The target was an archaeal thioredoxin, a member of a family of small proteins that catalyze thiol-disulfide exchange. The binding site covered its active-site motif and the loops and helix nearby.

Target sequence: MRGEPEKPSIWRDGEVVELNEANFDEAISKASKPVLIDFWAVWCPPCMVMSPIVEELARDYAGRAYFAKVNVDENQRLALRFRVMSIPSFLLFKDGRLIDRVVGAVGRGGLEAMLRRVL

Starting binder, a 65-residue minibinder: NNYSEEEIIKYLRGARSYHLRFYREMGYSKKETKKKAYEQMKKFFEKDFPPKYMKIFDEFMKKNQ

The two are predicted to dock like this:
Amino acid sequence: MRGEPEKPSIWRDGEVVELNEANFDEAISKASKPVLIDFWAVWCPPCMVMSPIVEELARDYAGRAYFAKVNVDENQRLALRFRVMSIPSFLLFKDGRLIDRVVGAVGRGGLEAMLRRVL
Amino acid sequence: NNYSEEEIIKYLRGARSYHLRFYREMGYSKKETKKKAYEQMKKFFEKDFPPKYMKIFDEFMKKNQ
């Protein structure tokens, strides 16, 4: 019989989930929806401007997309792996693949333009 | 957005450390790393910060060559 519940994933609709080097690959491979990832650091005021916008999008797009954040000071290998040269950077994943990125504090409209590419 | 000078300096220190580390990991020489860090920091600072903060940026970069 198909339909048994899968193990709980890290993803929670309506929330911005924290990713790190230990959980990143599994989280992305198990994401059944597109994922928008916010790469940030505490010393980055433009990142602080974008943080509440990402939280608002997570709520408004609950059920349609997942949202996550990565602290680049704590996850330097992830930042290097994806060539995150500046922050904030927003990386869009679908089906385990990176399909788009935007750099800078682009506001809600910039992030929604990204999401429209996959929804 | 109104940022204090202290907030701008904190950002510039973090951004400089981040960019220098990145370009060194990519194999650039120390001289090329500093040049690329400056160029990228200026580009993104101008994109994300109002022009009134550029004097702080310029003074910071002169002190941290």
């Amino acid at each position: 019989m198909r339909g048994e519940p899968e193990k709980p994933s890290i993803w929670r609709d309506g929330e911005v989930v924290e990713l790190n080097e230990a959980n990143f690959d599994e989280a992305i491979s198990k994401a059944s929806k597109p994922v928008l990832i916010d790469f940030w650091a505490v010393w980055c005021p433009p990142c602080m401007v974008m943080s509440p916008i990402v939280e608002e999008l997570a709520r408004d797009y609950a059920g349609r997309a997942y949202f996550a954040k990565v602290n680049v000071d704590e996850n330097q290998r992830l930042a290097l792996r994806f060539r995150v040269m500046s922050i904030p950077s927003f990386l869009l994943f679908k089906d385990g693949r990176l399909i788009d990125r935007v750099v800078g504090a682009v506001g809600r409209g910039g992030l929604e333009a990204m999401l429209r590419r996959v929804l | 957005n109104n940022y204090s000078e202290e907030e701008i300096i904190k950002y510039l220190r973090g951004a400089r450390s981040y960019h220098l580390r990145f370009y060194r990991e990519m194999g650039y020489s120390k001289k090329e790393t500093k040049k690329k860090a400056y160029e990228q920091m200026k580009k993104f600072f101008e994109k994300d910060f109002p022009p009134k903060y550029m004097k702080i940026f310029d003074e910071f970069m002169k002190k941290n060559q």

The binder's first helix ran past target Trp43 toward target Leu80 and Met85, while its second helix met target Pro46, Ser86 and Val103 to Ala105. All structures and binding effects described here were computed, and none has been tested experimentally. Each step was compared with the reference, the best design up to that point. Residues belong to the binder unless assigned to the target.

## Step 1: Y11I, F22L, D48N

Here Y11I, F22L and D48N sharply lowered predicted binding. In the first helix, Tyr11 had covered target Trp43, Cys44 and Pro45, and Phe22 had rested on target Leu80 and Arg83 to Met85. In the second, Asp48 had hydrogen-bonded to the backbone of target Ala105. The variant could not be placed reliably, so the cause remained unresolved, and it was dropped.

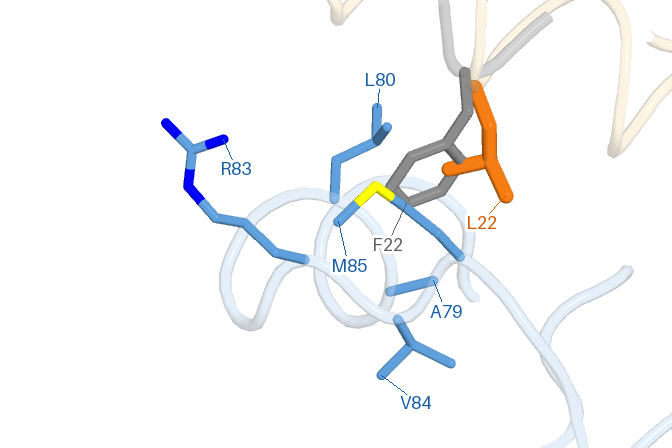
F22L near target Leu80, Arg83 and Met85, with the old side chain gray, the new one orange and target residues blue. The close-ups each come from a single predicted structure, whose polar contacts are dashed; some don't hold up in repeat predictions, and the text doesn't count them.

## Step 2: Y11R

Y11R probably impaired binding and was not kept. Arginine still reached target Trp43 and Pro45 but lost target Cys44. The binder shifted, pulling Tyr3 and Lys10 off the target. A flat ring seemed to suit this nonpolar patch better than a flexible, charged chain.

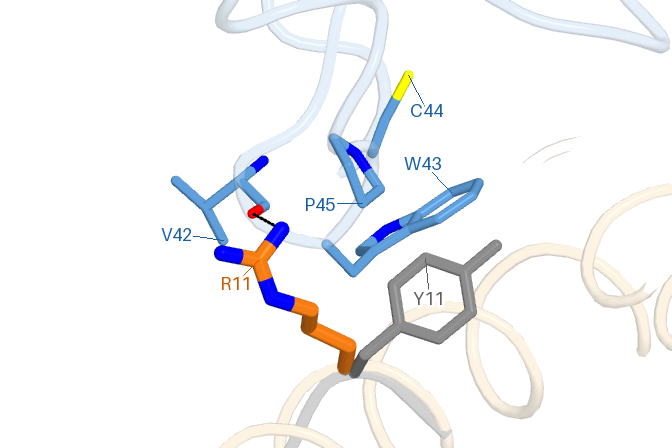
Y11R near target Trp43, Cys44 and Pro45, with the old binder laid onto the new pose.

## Step 3: G14K

G14K was a probable improvement and became the reference. Gly14, in the first helix, had only grazed target Trp43, whereas lysine lay against it. His19 gained a hydrogen bond to target Ser86, although Arg21 lost its salt bridge to target Asp73. Covering the tryptophan plausibly helped, as might replacing a helix-weakening glycine.

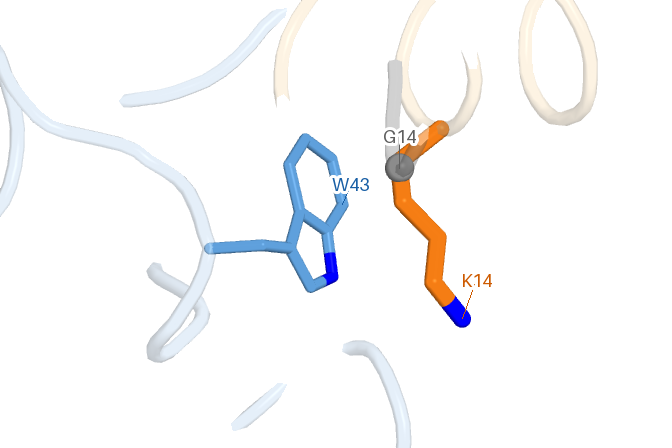
G14K beside target Trp43.

## Step 4: R21S

The R21S variant was predicted to bind far more weakly than the reference and was discarded. Arg21, in the first helix, had hydrogen-bonded to target Gln76, and the variant had no dependable model. Serine is shorter and favors helices less, but the lost contact alone hardly explained so large a fall.

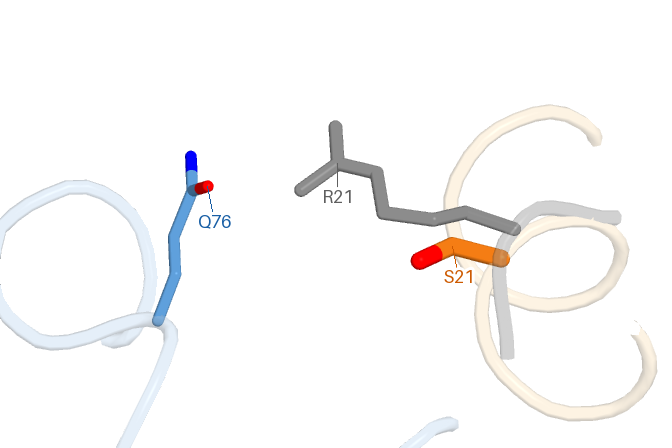
R21S near target Gln76, with the variant laid onto the earlier design's pose.

## Step 5: Y11A, A15P, F22D

Relative to the reference, Y11A, A15P and F22D made a much poorer predicted binder, which was set aside. No credible pose emerged. Any of them could have been responsible: they removed the ring over target Trp43, put proline inside the first helix, and brought a charge toward target Leu80 and Met85.

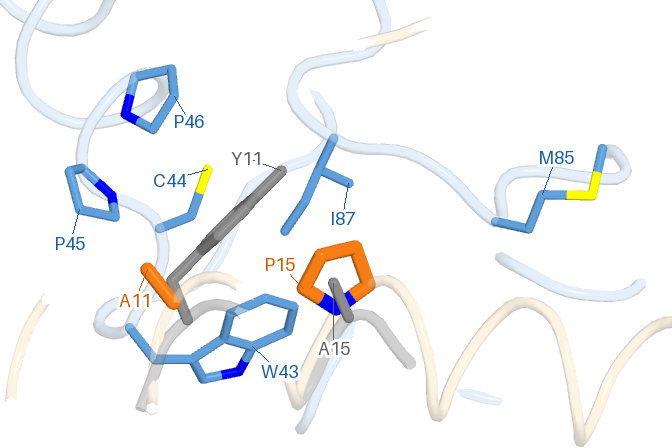
Y11A and A15P near target Trp43, Cys44 and Pro45, with the variant laid onto the earlier design's pose.

## Step 6: H19D

With H19D in the binder, predicted affinity fell steeply, so His19 stayed. From the first helix, it had hydrogen-bonded to target Ser86 and the backbone of target Met85. The variant's position was uncertain, but aspartate is shorter, charged and normally unable to donate a hydrogen bond, which likely made it a poor substitute.

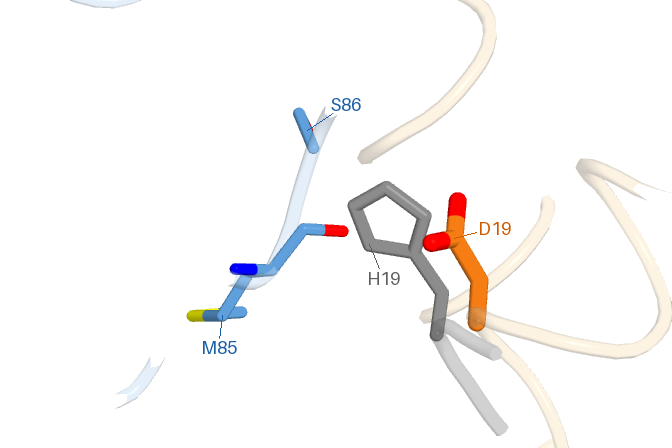
H19D beside target Met85 and Ser86.

## Step 7: Y23F, E25A

Here Y23F and E25A raised predicted binding, and both were carried forward. On the first helix, Phe23 kept tyrosine's contact with target Met85, while Ala25 settled against target Leu80, which glutamate had only brushed. Shedding a hydroxyl and a charge plausibly suited these greasy neighbors, though the two effects could not be separated.

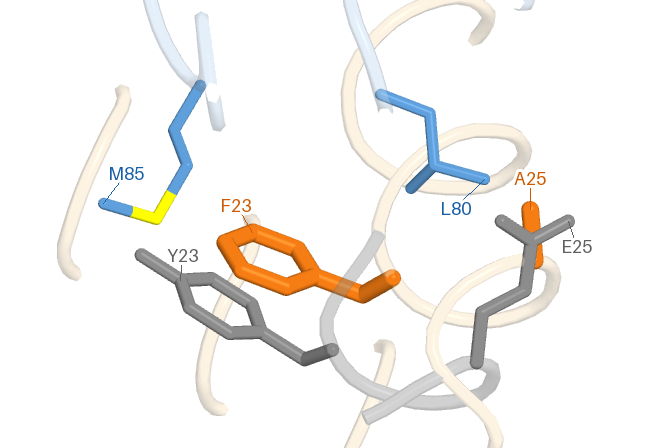
Y23F and E25A beside target Met85 and Leu80.

## Step 8: A15V, F23L, A25S

A15V, F23L and A25S probably impaired binding severely and were rejected. The original residues had touched target Trp43, Met85 and Leu80, respectively. With no trustworthy model of the variant, crowding by valine, loss of the ring and serine's polarity all remained possible causes.

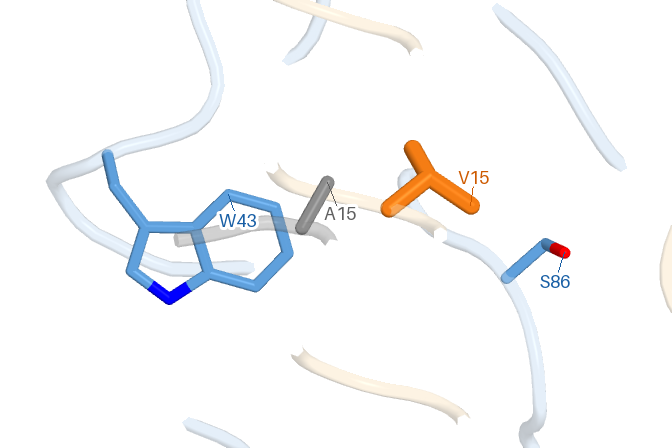
A15V near target Trp43 and Ser86.

## Step 9: A15G, R21N, F22Q

A15G, R21N and F22Q together were a probable impairment and were not adopted. Glycine retained little contact with target Trp43, and Asn21 lacked the salt bridge to target Asp73 that arginine made in this reference. Gln22 still touched target Leu80 and Met85 and added a hydrogen bond to the backbone of target Val84, apparently without offsetting the losses.

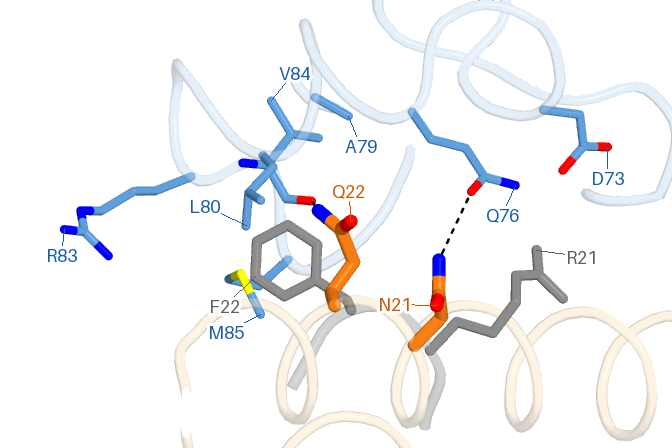
F22Q and R21N near target Asp73, Leu80, Val84 and Met85.

## Step 10: N1Q, F22M, Q40N

The variant with N1Q, F22M and Q40N was predicted to bind more tightly and became the reference. Met22 kept target Leu80 and Met85 but exchanged target Arg83 and Val84 for target Ala79. Tyr18 and Met26 now also reached target Met85. Asn40, in the second helix, preserved a hydrogen bond to target Ser86, and terminal Gln1 made no lasting contact. Flexible methionine may have let its neighbors close in, but it was not tested alone.

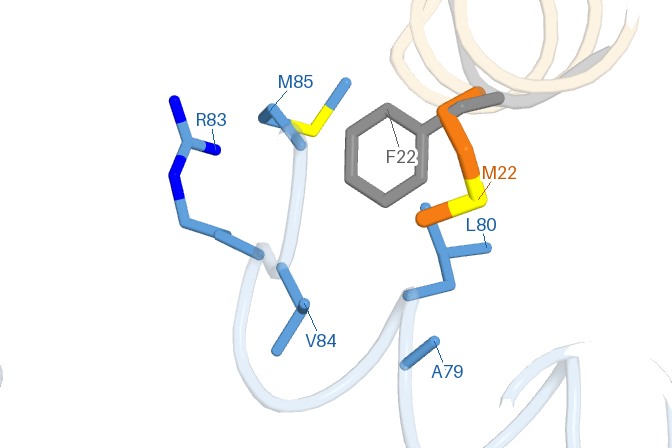
F22M among target Ala79, Leu80 and Met85.

## Step 11: Y18Q, F44V

Relative to the reference, Y18Q and F44V made a far poorer predicted binder and were dropped. In the first helix, Gln18 kept the hydrogen bond to the backbone of target Val84 and added one to target Gln76, but lost target Trp43 and Val72. In the second, Val44 no longer reached target Val103. His19 also lost its bond to the backbone of target Met85. The new polar contact apparently could not replace the lost packing.

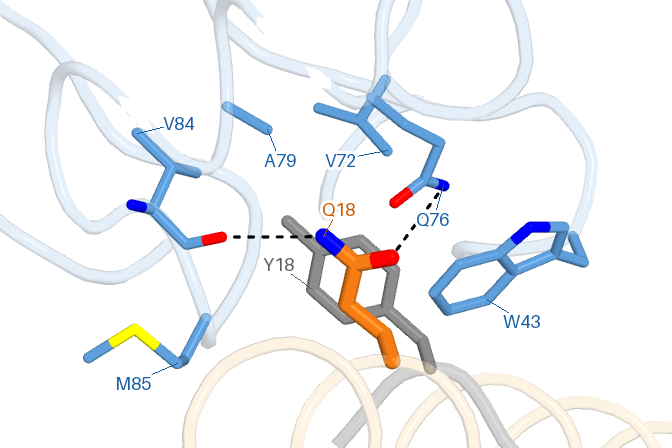
Y18Q near target Trp43, Val72, Gln76 and Val84.

## Step 12: A15E, K47E

When A15E and K47E were introduced, predicted affinity fell, and the reference stood. Glu15 still touched target Trp43, but placed a charge beside its ring. Lys47, in the second helix, had hydrogen-bonded to the backbone of target Val103. Glutamate cannot normally donate such a bond, and it made no steady contact.

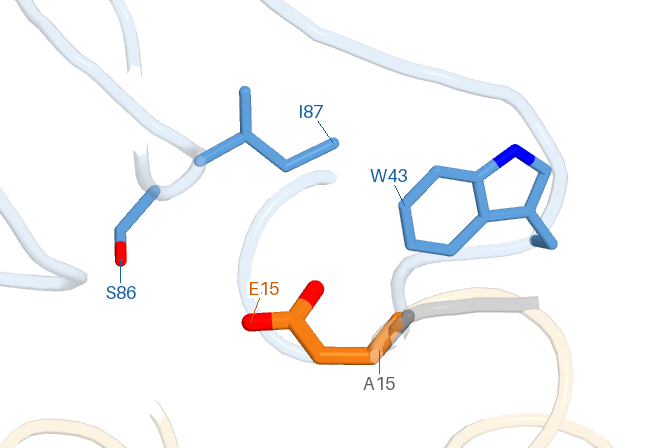
A15E near target Trp43, Ser86 and Ile87.

## Step 13: K14H

Here K14H kept predicted binding about steady, and lysine was retained. Histidine leaned on target Trp43 as lysine had, suggesting that covering the ring mattered more than carrying a positive charge.

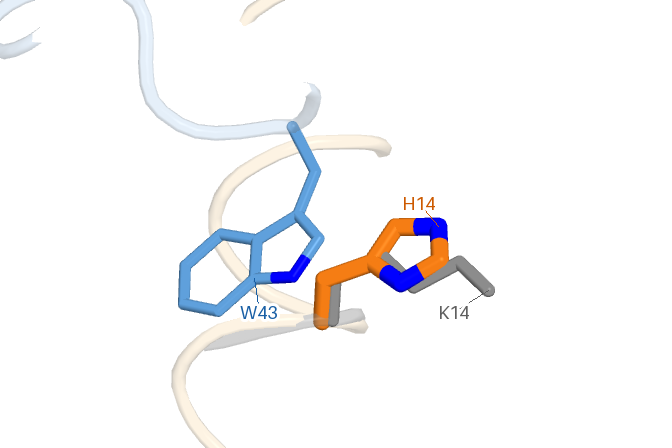
K14H beside target Trp43.

## Step 14: F23I, A25W

F23I and A25W probably weakened binding greatly and were discarded. Phe23 had contacted target Met85, and Ala25 target Leu80. The variant found no convincing pose. Tryptophan may have been too bulky, or branched isoleucine a poor replacement for the ring.

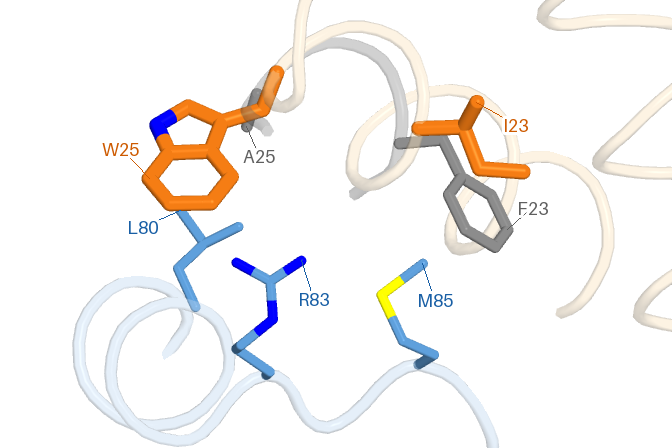
A25W and F23I near target Leu80, Arg83 and Met85.

## Step 15: M22F, A25E

M22F and A25E, both returns to starting residues, were a probable impairment and were not kept. Phe22 regained target Arg83 and Val84 but lost target Ala79, while Tyr18 and Met26 let go of target Met85. This mirrored step 10, although the charge of Glu25 against target Leu80 could also have contributed.

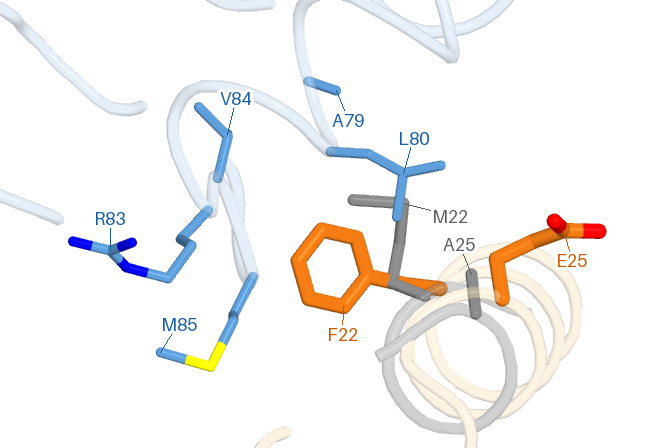
M22F and A25E near target Ala79, Leu80 and Met85.

## Step 16: Y18L, R21K, N40D

The variant with Y18L, R21K and N40D was predicted to bind about as well as the reference, which stayed in place. Leu18 kept target Trp43 and Met85 while losing target Val72 and the bond to target Val84. Lys21, like arginine, only skimmed target Gln76, and Asp40 still hydrogen-bonded to target Ser86. Alongside step 11, this suggested that nonpolar bulk at position 18 mattered more than its hydrogen bond.

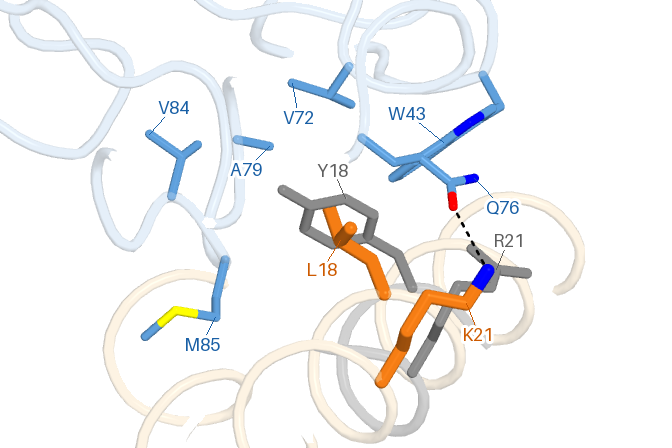
Y18L and R21K near target Trp43, Gln76 and Met85.

## Step 17: Y11A, A25N

Relative to the reference, Y11A and A25N made a much poorer predicted binder and were rejected. Ala11 touched target Trp43 but could not span target Cys44 and Pro45, and Tyr3 and Lys47 lost their contacts too. Asn25 still met target Leu80. The missing ring was the likelier cause, consistent with step 2, though polar asparagine may have added to it.

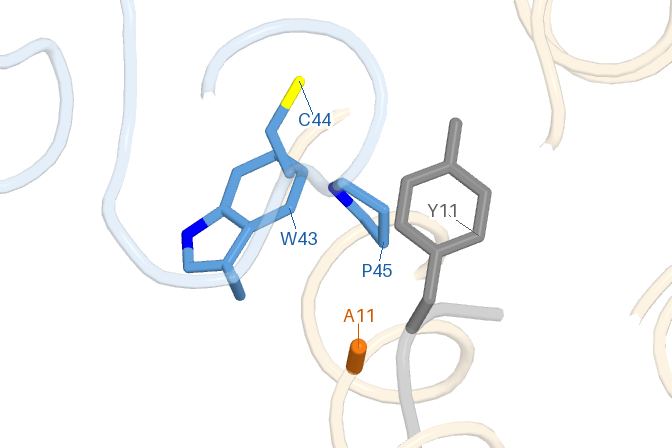
Y11A near target Trp43, Cys44 and Pro45.

## Step 18: A25G, D48Q

With A25G and D48Q in the binder, predicted affinity fell, and neither was kept. Glycine gave up most of the contact with target Leu80 and may have loosened the helix. Gln48 preserved the bond to the backbone of target Ala105 but lost target Pro46.

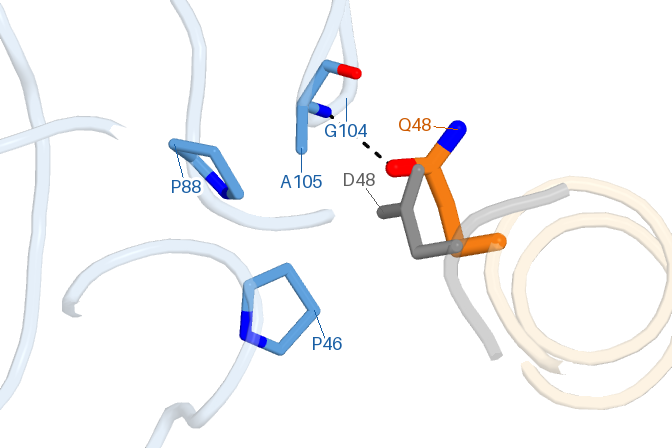
D48Q near target Pro46, Gly104 and Ala105.

## What the target favored

The best design came from step 10 and carried N1Q, G14K, F22M, Y23F, E25A and Q40N. It was predicted to bind far better than the start, with a confidently modeled interface.

Final sequence: QNYSEEEIIKYLRKARSYHLRMFRAMGYSKKETKKKAYENMKKFFEKDFPPKYMKIFDEFMKKNQ

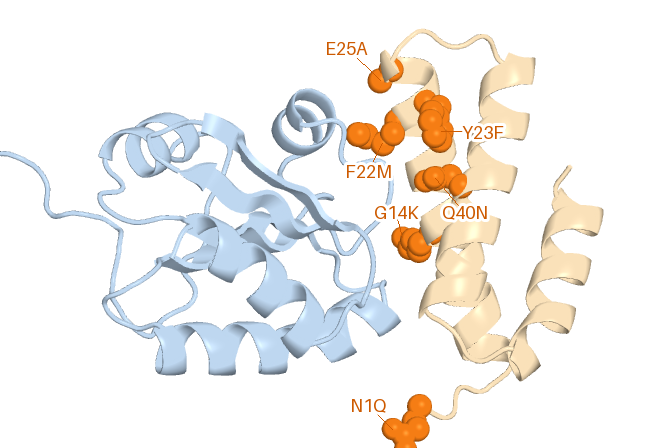
The final complex, with the target pale blue, the binder pale orange and side chains that differ from the start as orange spheres.

The predictions favored covering two nonpolar patches. Around target Trp43 and Pro45, they preferred tyrosine at binder position 11, lysine or histidine at 14, small alanine at 15, and tyrosine or possibly leucine at 18. Around target Leu80 and Met85, they preferred Met22, Phe23 and Ala25, though these were only tested in combination with other changes.

Hydrogen bonds completed the modeled interface: His19 to target Met85 and Ser86, Asn40 to target Ser86, and Lys47 and Asp48 to the backbone of target Val103 and Ala105, with Phe44 packed nearby. Position 21 appeared to need a long, basic side chain despite its sparse contacts.

The clearest things to avoid, each tested alone, were arginine at 11, aspartate at 19 and serine at 21. Combined changes also argued against shrinking the aromatic residues at 11, 23 and 44, putting polar groups at 18 or 22, and replacing the alanines at 15 and 25.